Designing a minibinder against a TIGR04076 family protein

The target was a TIGR04076 family protein, or possibly one domain of it, from a Candidatus Bathyarchaeota archaeon. Its site spanned several helices and adjoining loops, mixing aromatic and aliphatic side chains with charged ones.

Target sequence: MPEALSAYSSMQRIFYSKAVKEQRLKEFEGMVDLKSCKLVGKVVKVQGECVAGHYVGEEFDFTLFSEDRDKIHRTPQVCGFLYNVLFPYVVTLQFGGSFPWEKDKNKFTAGCPDNYKVIVEIRRVEE

The starting binder had 64 residues and three helices: NKYTVEELKEIYLDEAEIILEATGGNAKVAIAVFIEIVRNTDDPNILDAAFQVMDEIYERYIKQ

Here is the predicted structure of the unmutated complex.
């Protein structure tokens, strides 16, 4: 069974009952101004053959989190390699962030990892 | 399930670094990601690792 040092380590790691989890969440939620927003992705350019079949004008719902969902939204029509490189930036837009190199603070544009064949614009949409 | 708190913390610190780099140091966005992770689980290892990372972000970038 755990020794005194092990018990000490257990006391330093908070055991997260439902009540403790909710108290800690409330503390952090009070520190940030979280707003749900919609993210729309649009293929703006295709330069070369995309094996995933993306085409100019194709739109995607990139909204990851919303007030009425408790799980990360999937976007199954998006090439997995493209989605993987976009994810940190989608997260940034979802939670009210912006990018210093983008003139439009509601926008991010990137190319896929397959030689930049597909270029996607992702926008924060207020409605 | 398979990951220890220490392994999860390492993963989450790497994710926080990516978010901070992408946002020019926007610590509140990084914390918001972990708020959603915590909301969506009861796994004590995930909760422990995520709250530790949120504490570290707060102490380093937000607390004055």

Every verdict on binding came from a prediction of the interface, and the structures too were computed, not measured. Each step was compared with the parent, the best design up to that point. Edits always refer to binder residues.

Step 1. D48L, in helix 3, ranked lower. The aspartate had rested against target Y16, and with leucine the binder could not be placed reliably. Leucine would ordinarily suit an aromatic neighbour, so the old contact did not explain the result.

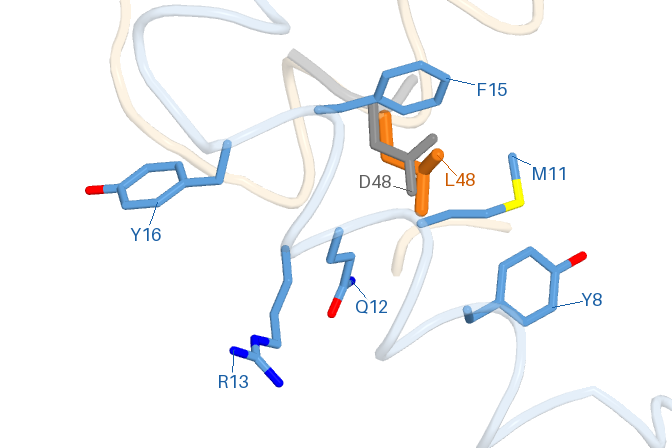
D48L beside target M11, Q12, R13 and Y16, with the old side chain in gray, the new one in orange and target residues in blue. Throughout, dashed lines are the polar contacts of just the one model drawn; only those that persist from model to model count as bonds in the text.

Step 2. E36I, in helix 2, ranked higher and became the parent. Glutamate had lain against target F65 and F95; isoleucine kept both and added target I72. Burying a charge among nonpolar side chains is costly, so a hydrocarbon probably suited this patch better.

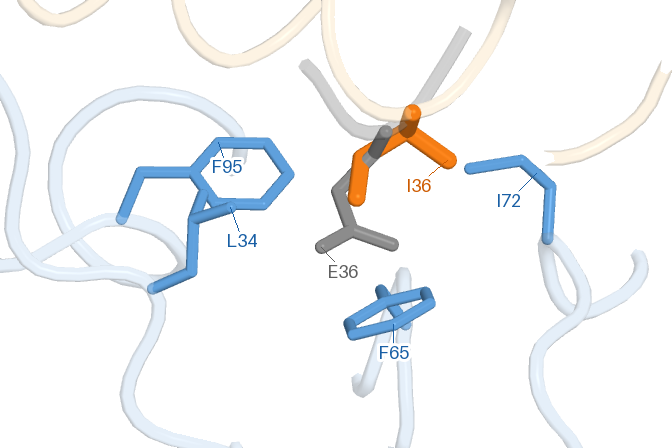
E36I with target L34, F65, I72 and F95.

Step 3. Q52R, in helix 3, left the rank about the same and was not kept. Glutamine had no steady partner, whereas arginine hydrogen-bonded to the backbone of target S9. Binder D48 meanwhile lost target Y16, which may have offset any gain.

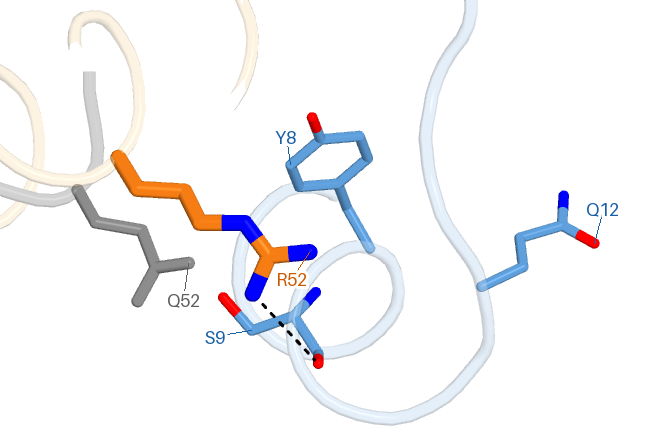
Q52R near target Y8, S9 and Q12.

Step 4. With V5Y, in helix 1, the design ranked level with the parent, which stayed. Valine had made no lasting contact, while the larger tyrosine reached target R13. Binder L13 and E17 picked up target L5, and binder D48 moved from target Y16 to R13. These extra contacts brought no predicted advantage.

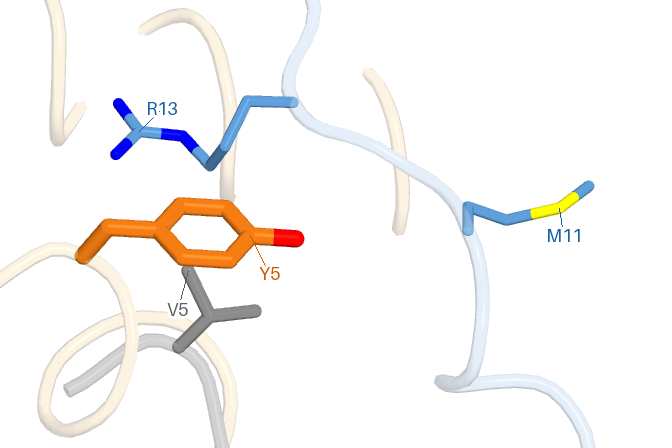
V5Y near target M11 and R13.

Step 5. R39K, in helix 2, made little difference and was set aside. Like arginine, lysine lay against target L25 and formed a salt bridge with target E29, and it added another with target D70. Either long, positive side chain seemed to suit this acidic spot.

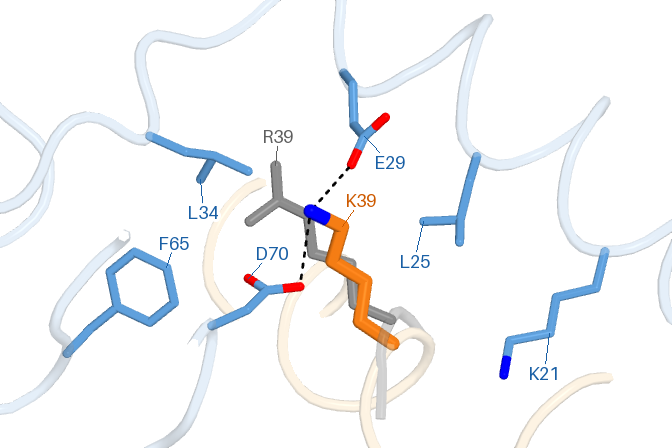
R39K with target L25, E29 and D70.

Step 6. M54G, in helix 3, ranked lower. Methionine had packed against target F28, which glycine only grazed. Binder V33 also lost target F95, and binder I35 lost target L25. Removing the side chain probably loosened the hydrophobic interface, and glycine may also have destabilized the helix.

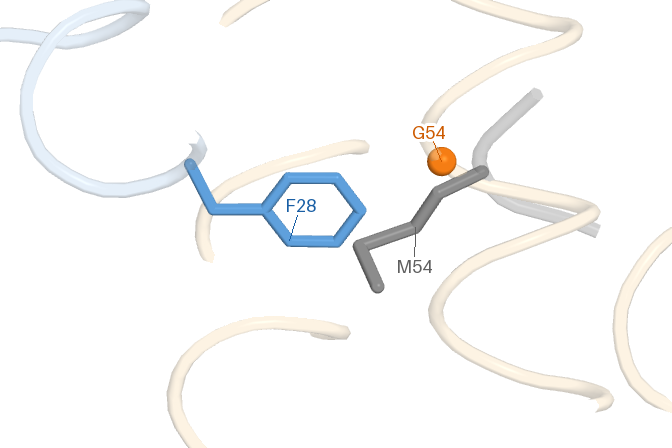
M54G beside target F28.

Step 7. L47Q and D55T, both in helix 3, together ranked lower. Leucine had touched target Y16 and K21; glutamine kept only K21, now with a hydrogen bond. Threonine gave up the aspartate's salt bridge to target R24 and merely brushed R24 and target F28. Despite new contacts elsewhere, binder V29 lost target T92, and the backbones of binder V38 and T41 lost their hydrogen bonds to target K21. Either edit could have been responsible.

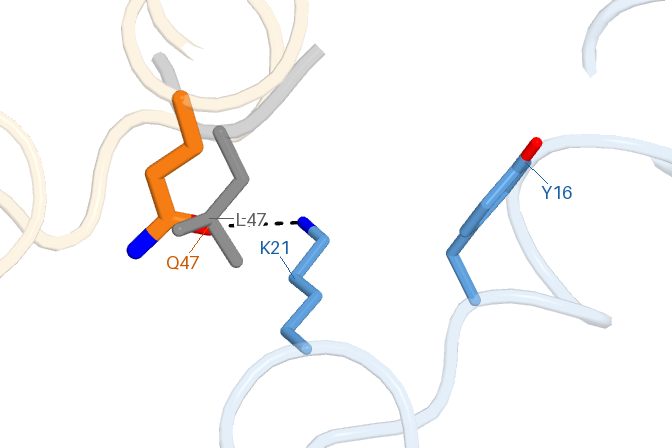
L47Q with target Y16 and K21.

Step 8. D48L, now on the parent carrying I36, ranked about the same and was not kept. Where aspartate had touched target Y16, leucine touched target M11, Q12 and Y16. The contrast with step 1 suggested that the effect depended on the background, or that the earlier pose was already marginal.

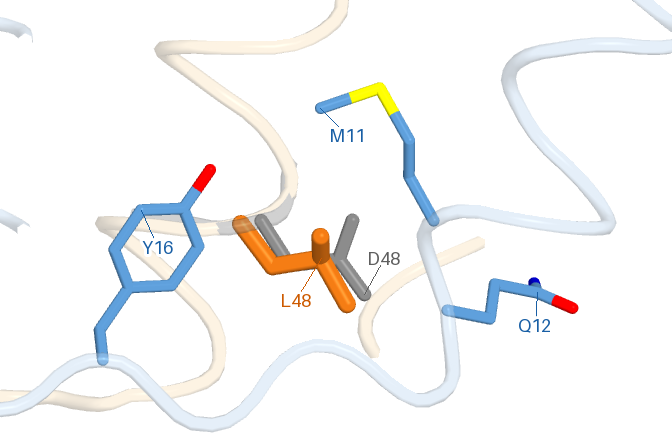
D48L with target M11, Q12 and Y16.

Step 9. A32R in helix 2, paired with Y58I in helix 3, ranked far lower. Alanine had sat against target F95 and tyrosine against target M31, but the variant gave no dependable complex. A long, charged arginine may not have fitted where a methyl group met a ring, though neither edit was tested alone.

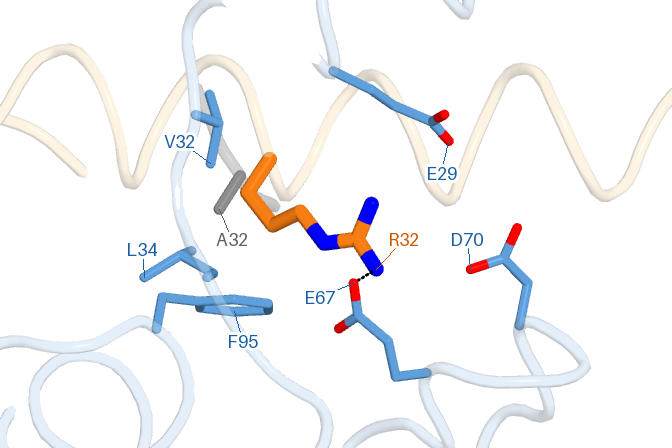
A32R near target E29, V32, L34 and F95.

Step 10. F51Q with D55Y, both in helix 3, ranked far lower. Phenylalanine had lain among target Y16, R24, L25 and F28, and aspartate had paired with target R24. No reliable pose remained. Losing a well-surrounded ring and a salt bridge at once was a plausible cause, but their shares could not be separated.

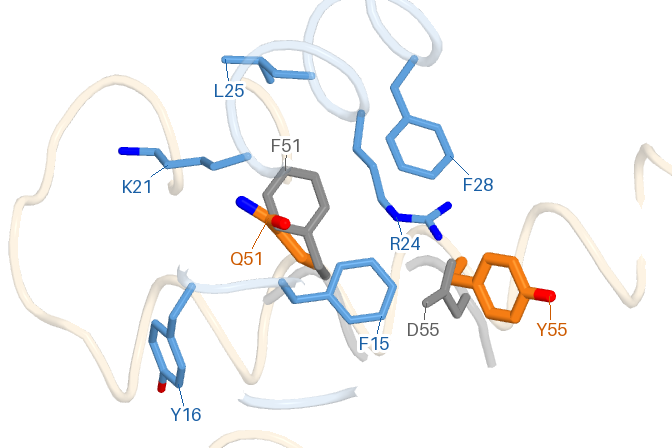
F51Q and D55Y with target Y16, R24, L25 and F28.

Step 11. D42E, in the loop between helices 2 and 3, barely moved the rank, and the parent stood. Aspartate had formed a salt bridge with target K21, while the longer glutamate found no steady partner. That bridge apparently contributed little.

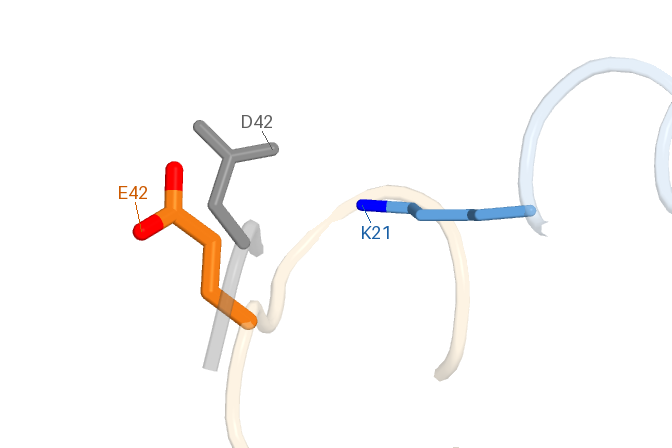
D42E near target K21.

Step 12. The rank was essentially unchanged by K28P, in helix 2, and the edit was dropped. Proline touched target V32 as lysine had, although binder V33 lost target F95. Proline is often tolerated near the start of a helix, and the lysine's charge seemed dispensable.

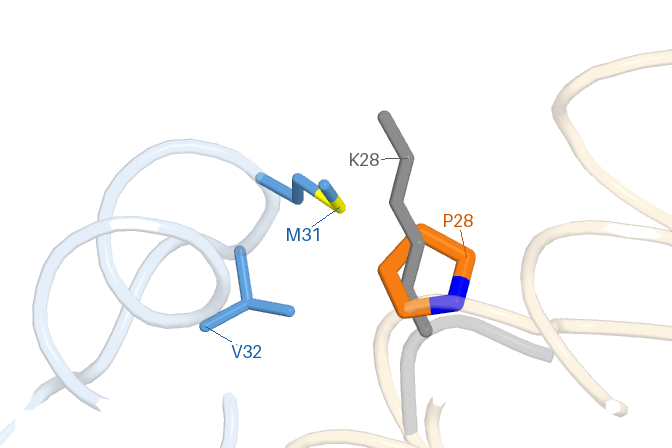
K28P beside target M31 and V32.

Step 13. I36E in helix 2 and D55K in helix 3 ranked far lower as a pair. Isoleucine had touched target F65, I72 and F95, aspartate had paired with target R24, and the variant could not be placed with confidence. I36E undid step 2, but the starting design had held a pose with E36. That suggested added harm from lysine, whose positive charge could repel target R24.

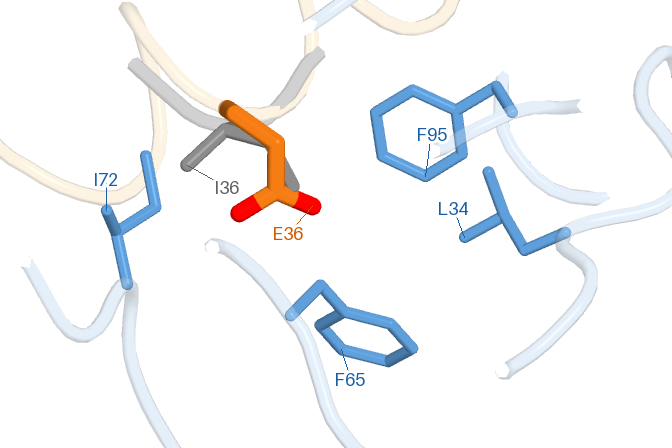
I36E with target L34, F65, I72 and F95.

Step 14. I18V, in helix 1, ranked alongside the parent and was not adopted. Isoleucine had packed against target P88, and the shorter valine hardly reached it. This nonpolar contact seemed to carry little weight.

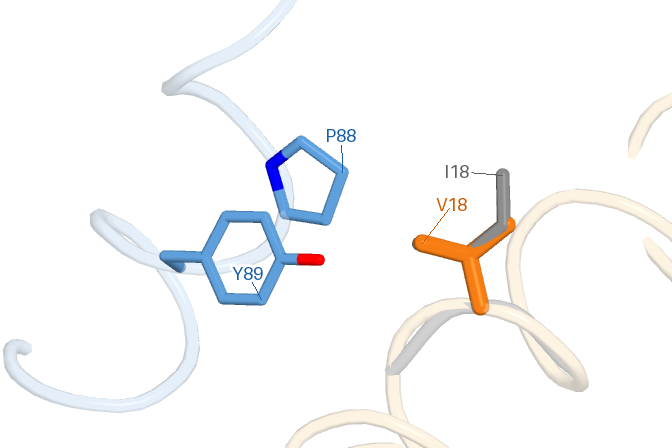
I18V near target P88 and Y89, with the old binder laid onto the new pose.

Step 15. I36V, in helix 2, ranked about the same, so isoleucine stayed. Valine kept the contacts with target F65, I72 and F95. Taken with step 2, this suggested that nonpolar character mattered more here than exact size.

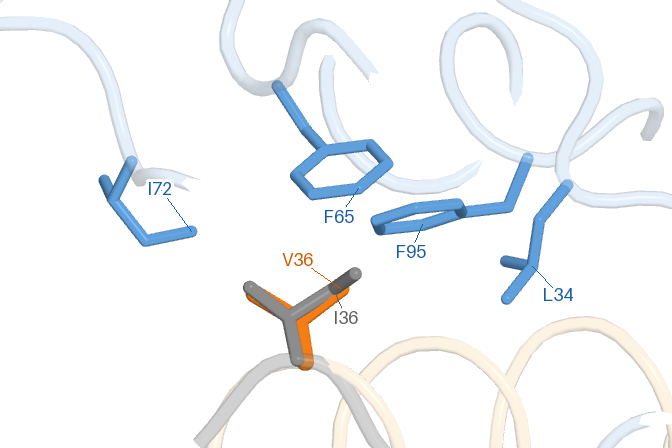
I36V with target L34, F65, I72 and F95.

Step 16. T23S, in helix 1, ranked far higher and became the parent. Both threonine and serine touched target T92, and the only new contact was between binder V29 and target F95. Removing a methyl group may have let the helices settle closer, but the contacts did not account for so large a gain.

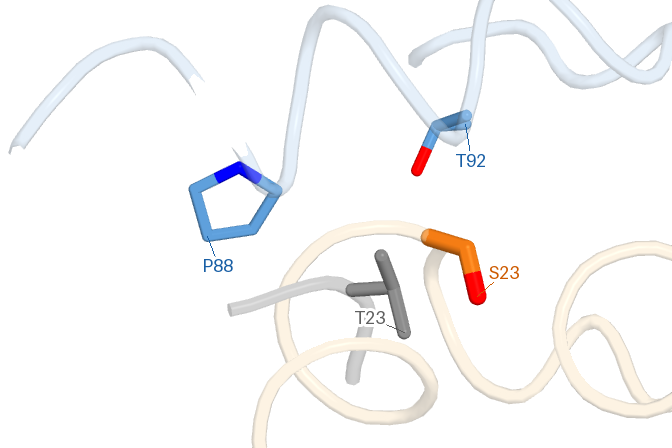
T23S beside target P88 and T92.

Step 17. R39Y in helix 2, combined with L47M in helix 3, ranked lower. In this parent, arginine formed salt bridges with target E29, E67 and D70. Tyrosine lay against target L25, E29 and R69 and hydrogen-bonded to E29, but could make no salt bridge. Methionine kept leucine's contact with target K21 and added target Y16, and helix 2 gained some packing. The lost charge was the likelier cause, although it was not isolated.

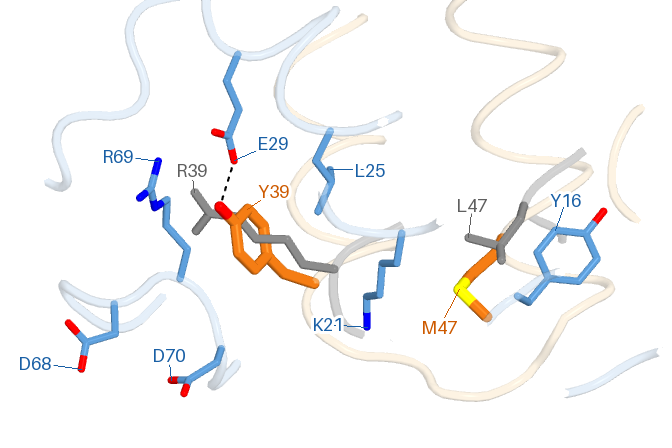
R39Y and L47M with target Y16, K21, L25, E29, R69 and D70.

Step 18. V5Y and I18R, both in helix 1, ranked higher and were carried forward. Tyrosine again reached target R13, where valine had no steady contact. Arginine kept isoleucine's contact with target P88 and added a hydrogen bond to the backbone of target N84. Binder E15, I19 and V33 gained target F87, P88 and V91 respectively, while binder V38 stopped packing against target K21 and L25. V5Y had been neutral on an earlier parent, which hinted at a role for arginine, but only the pair was shown to help.

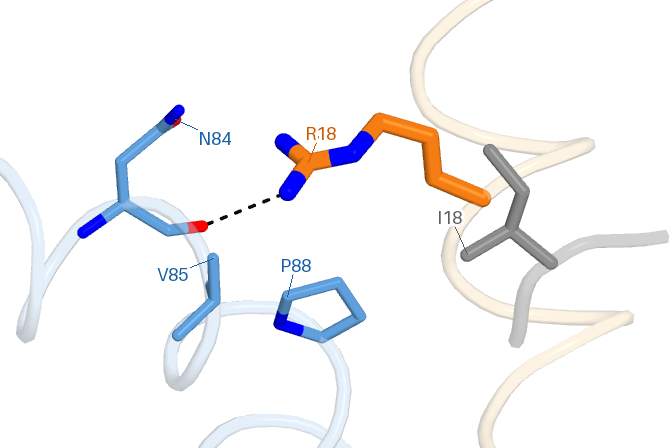
I18R with target N84, V85 and P88.

The best design carried V5Y, I18R, T23S and E36I. It ranked far higher than the start, with a confidently predicted interface.

Final sequence: NKYTYEELKEIYLDEAERILEASGGNAKVAIAVFIIIVRNTDDPNILDAAFQVMDEIYERYIKQ

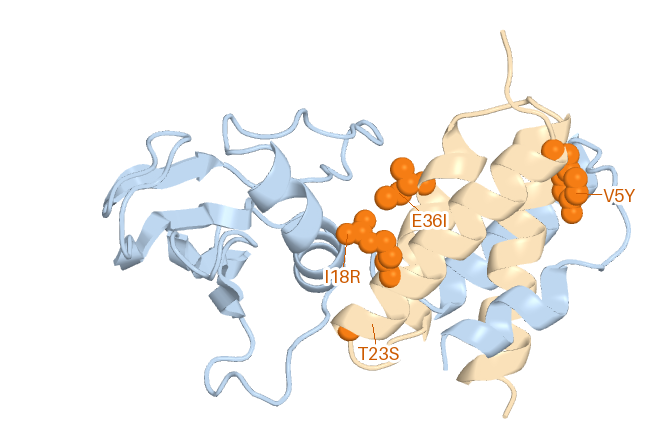
The whole final complex, with the target in pale blue, the binder in pale orange and side chains that differ from the start as orange spheres.

Against this target, the predictions favored a hydrophobic centre: isoleucine or valine at binder position 36 against target F65, I72 and F95, and methionine over glycine at 54 against target F28. In helix 1 they strongly favored serine over threonine at 23, beside target T92, and also favored Y5 with R18, reaching target R13 and the backbone of N84. Paired edits suggested, less firmly, keeping binder A32 small against target F95, binder F51 aromatic near target F28, and binder L47 and Y58 in place.

Around that centre, the predictions favored matched charges: arginine or lysine at binder position 39 facing target E29 and D70, and aspartate at 55 facing target R24. Every variant that removed either charge ranked lower, though each carried a second edit. Binder positions 28, 42 and 52 tolerated the substitutions tried, and extra contacts at the edge did not reliably raise the rank. The changes to avoid were charge in the nonpolar patch, loss of packing on target F28 and, probably, a positive side chain opposite target R24.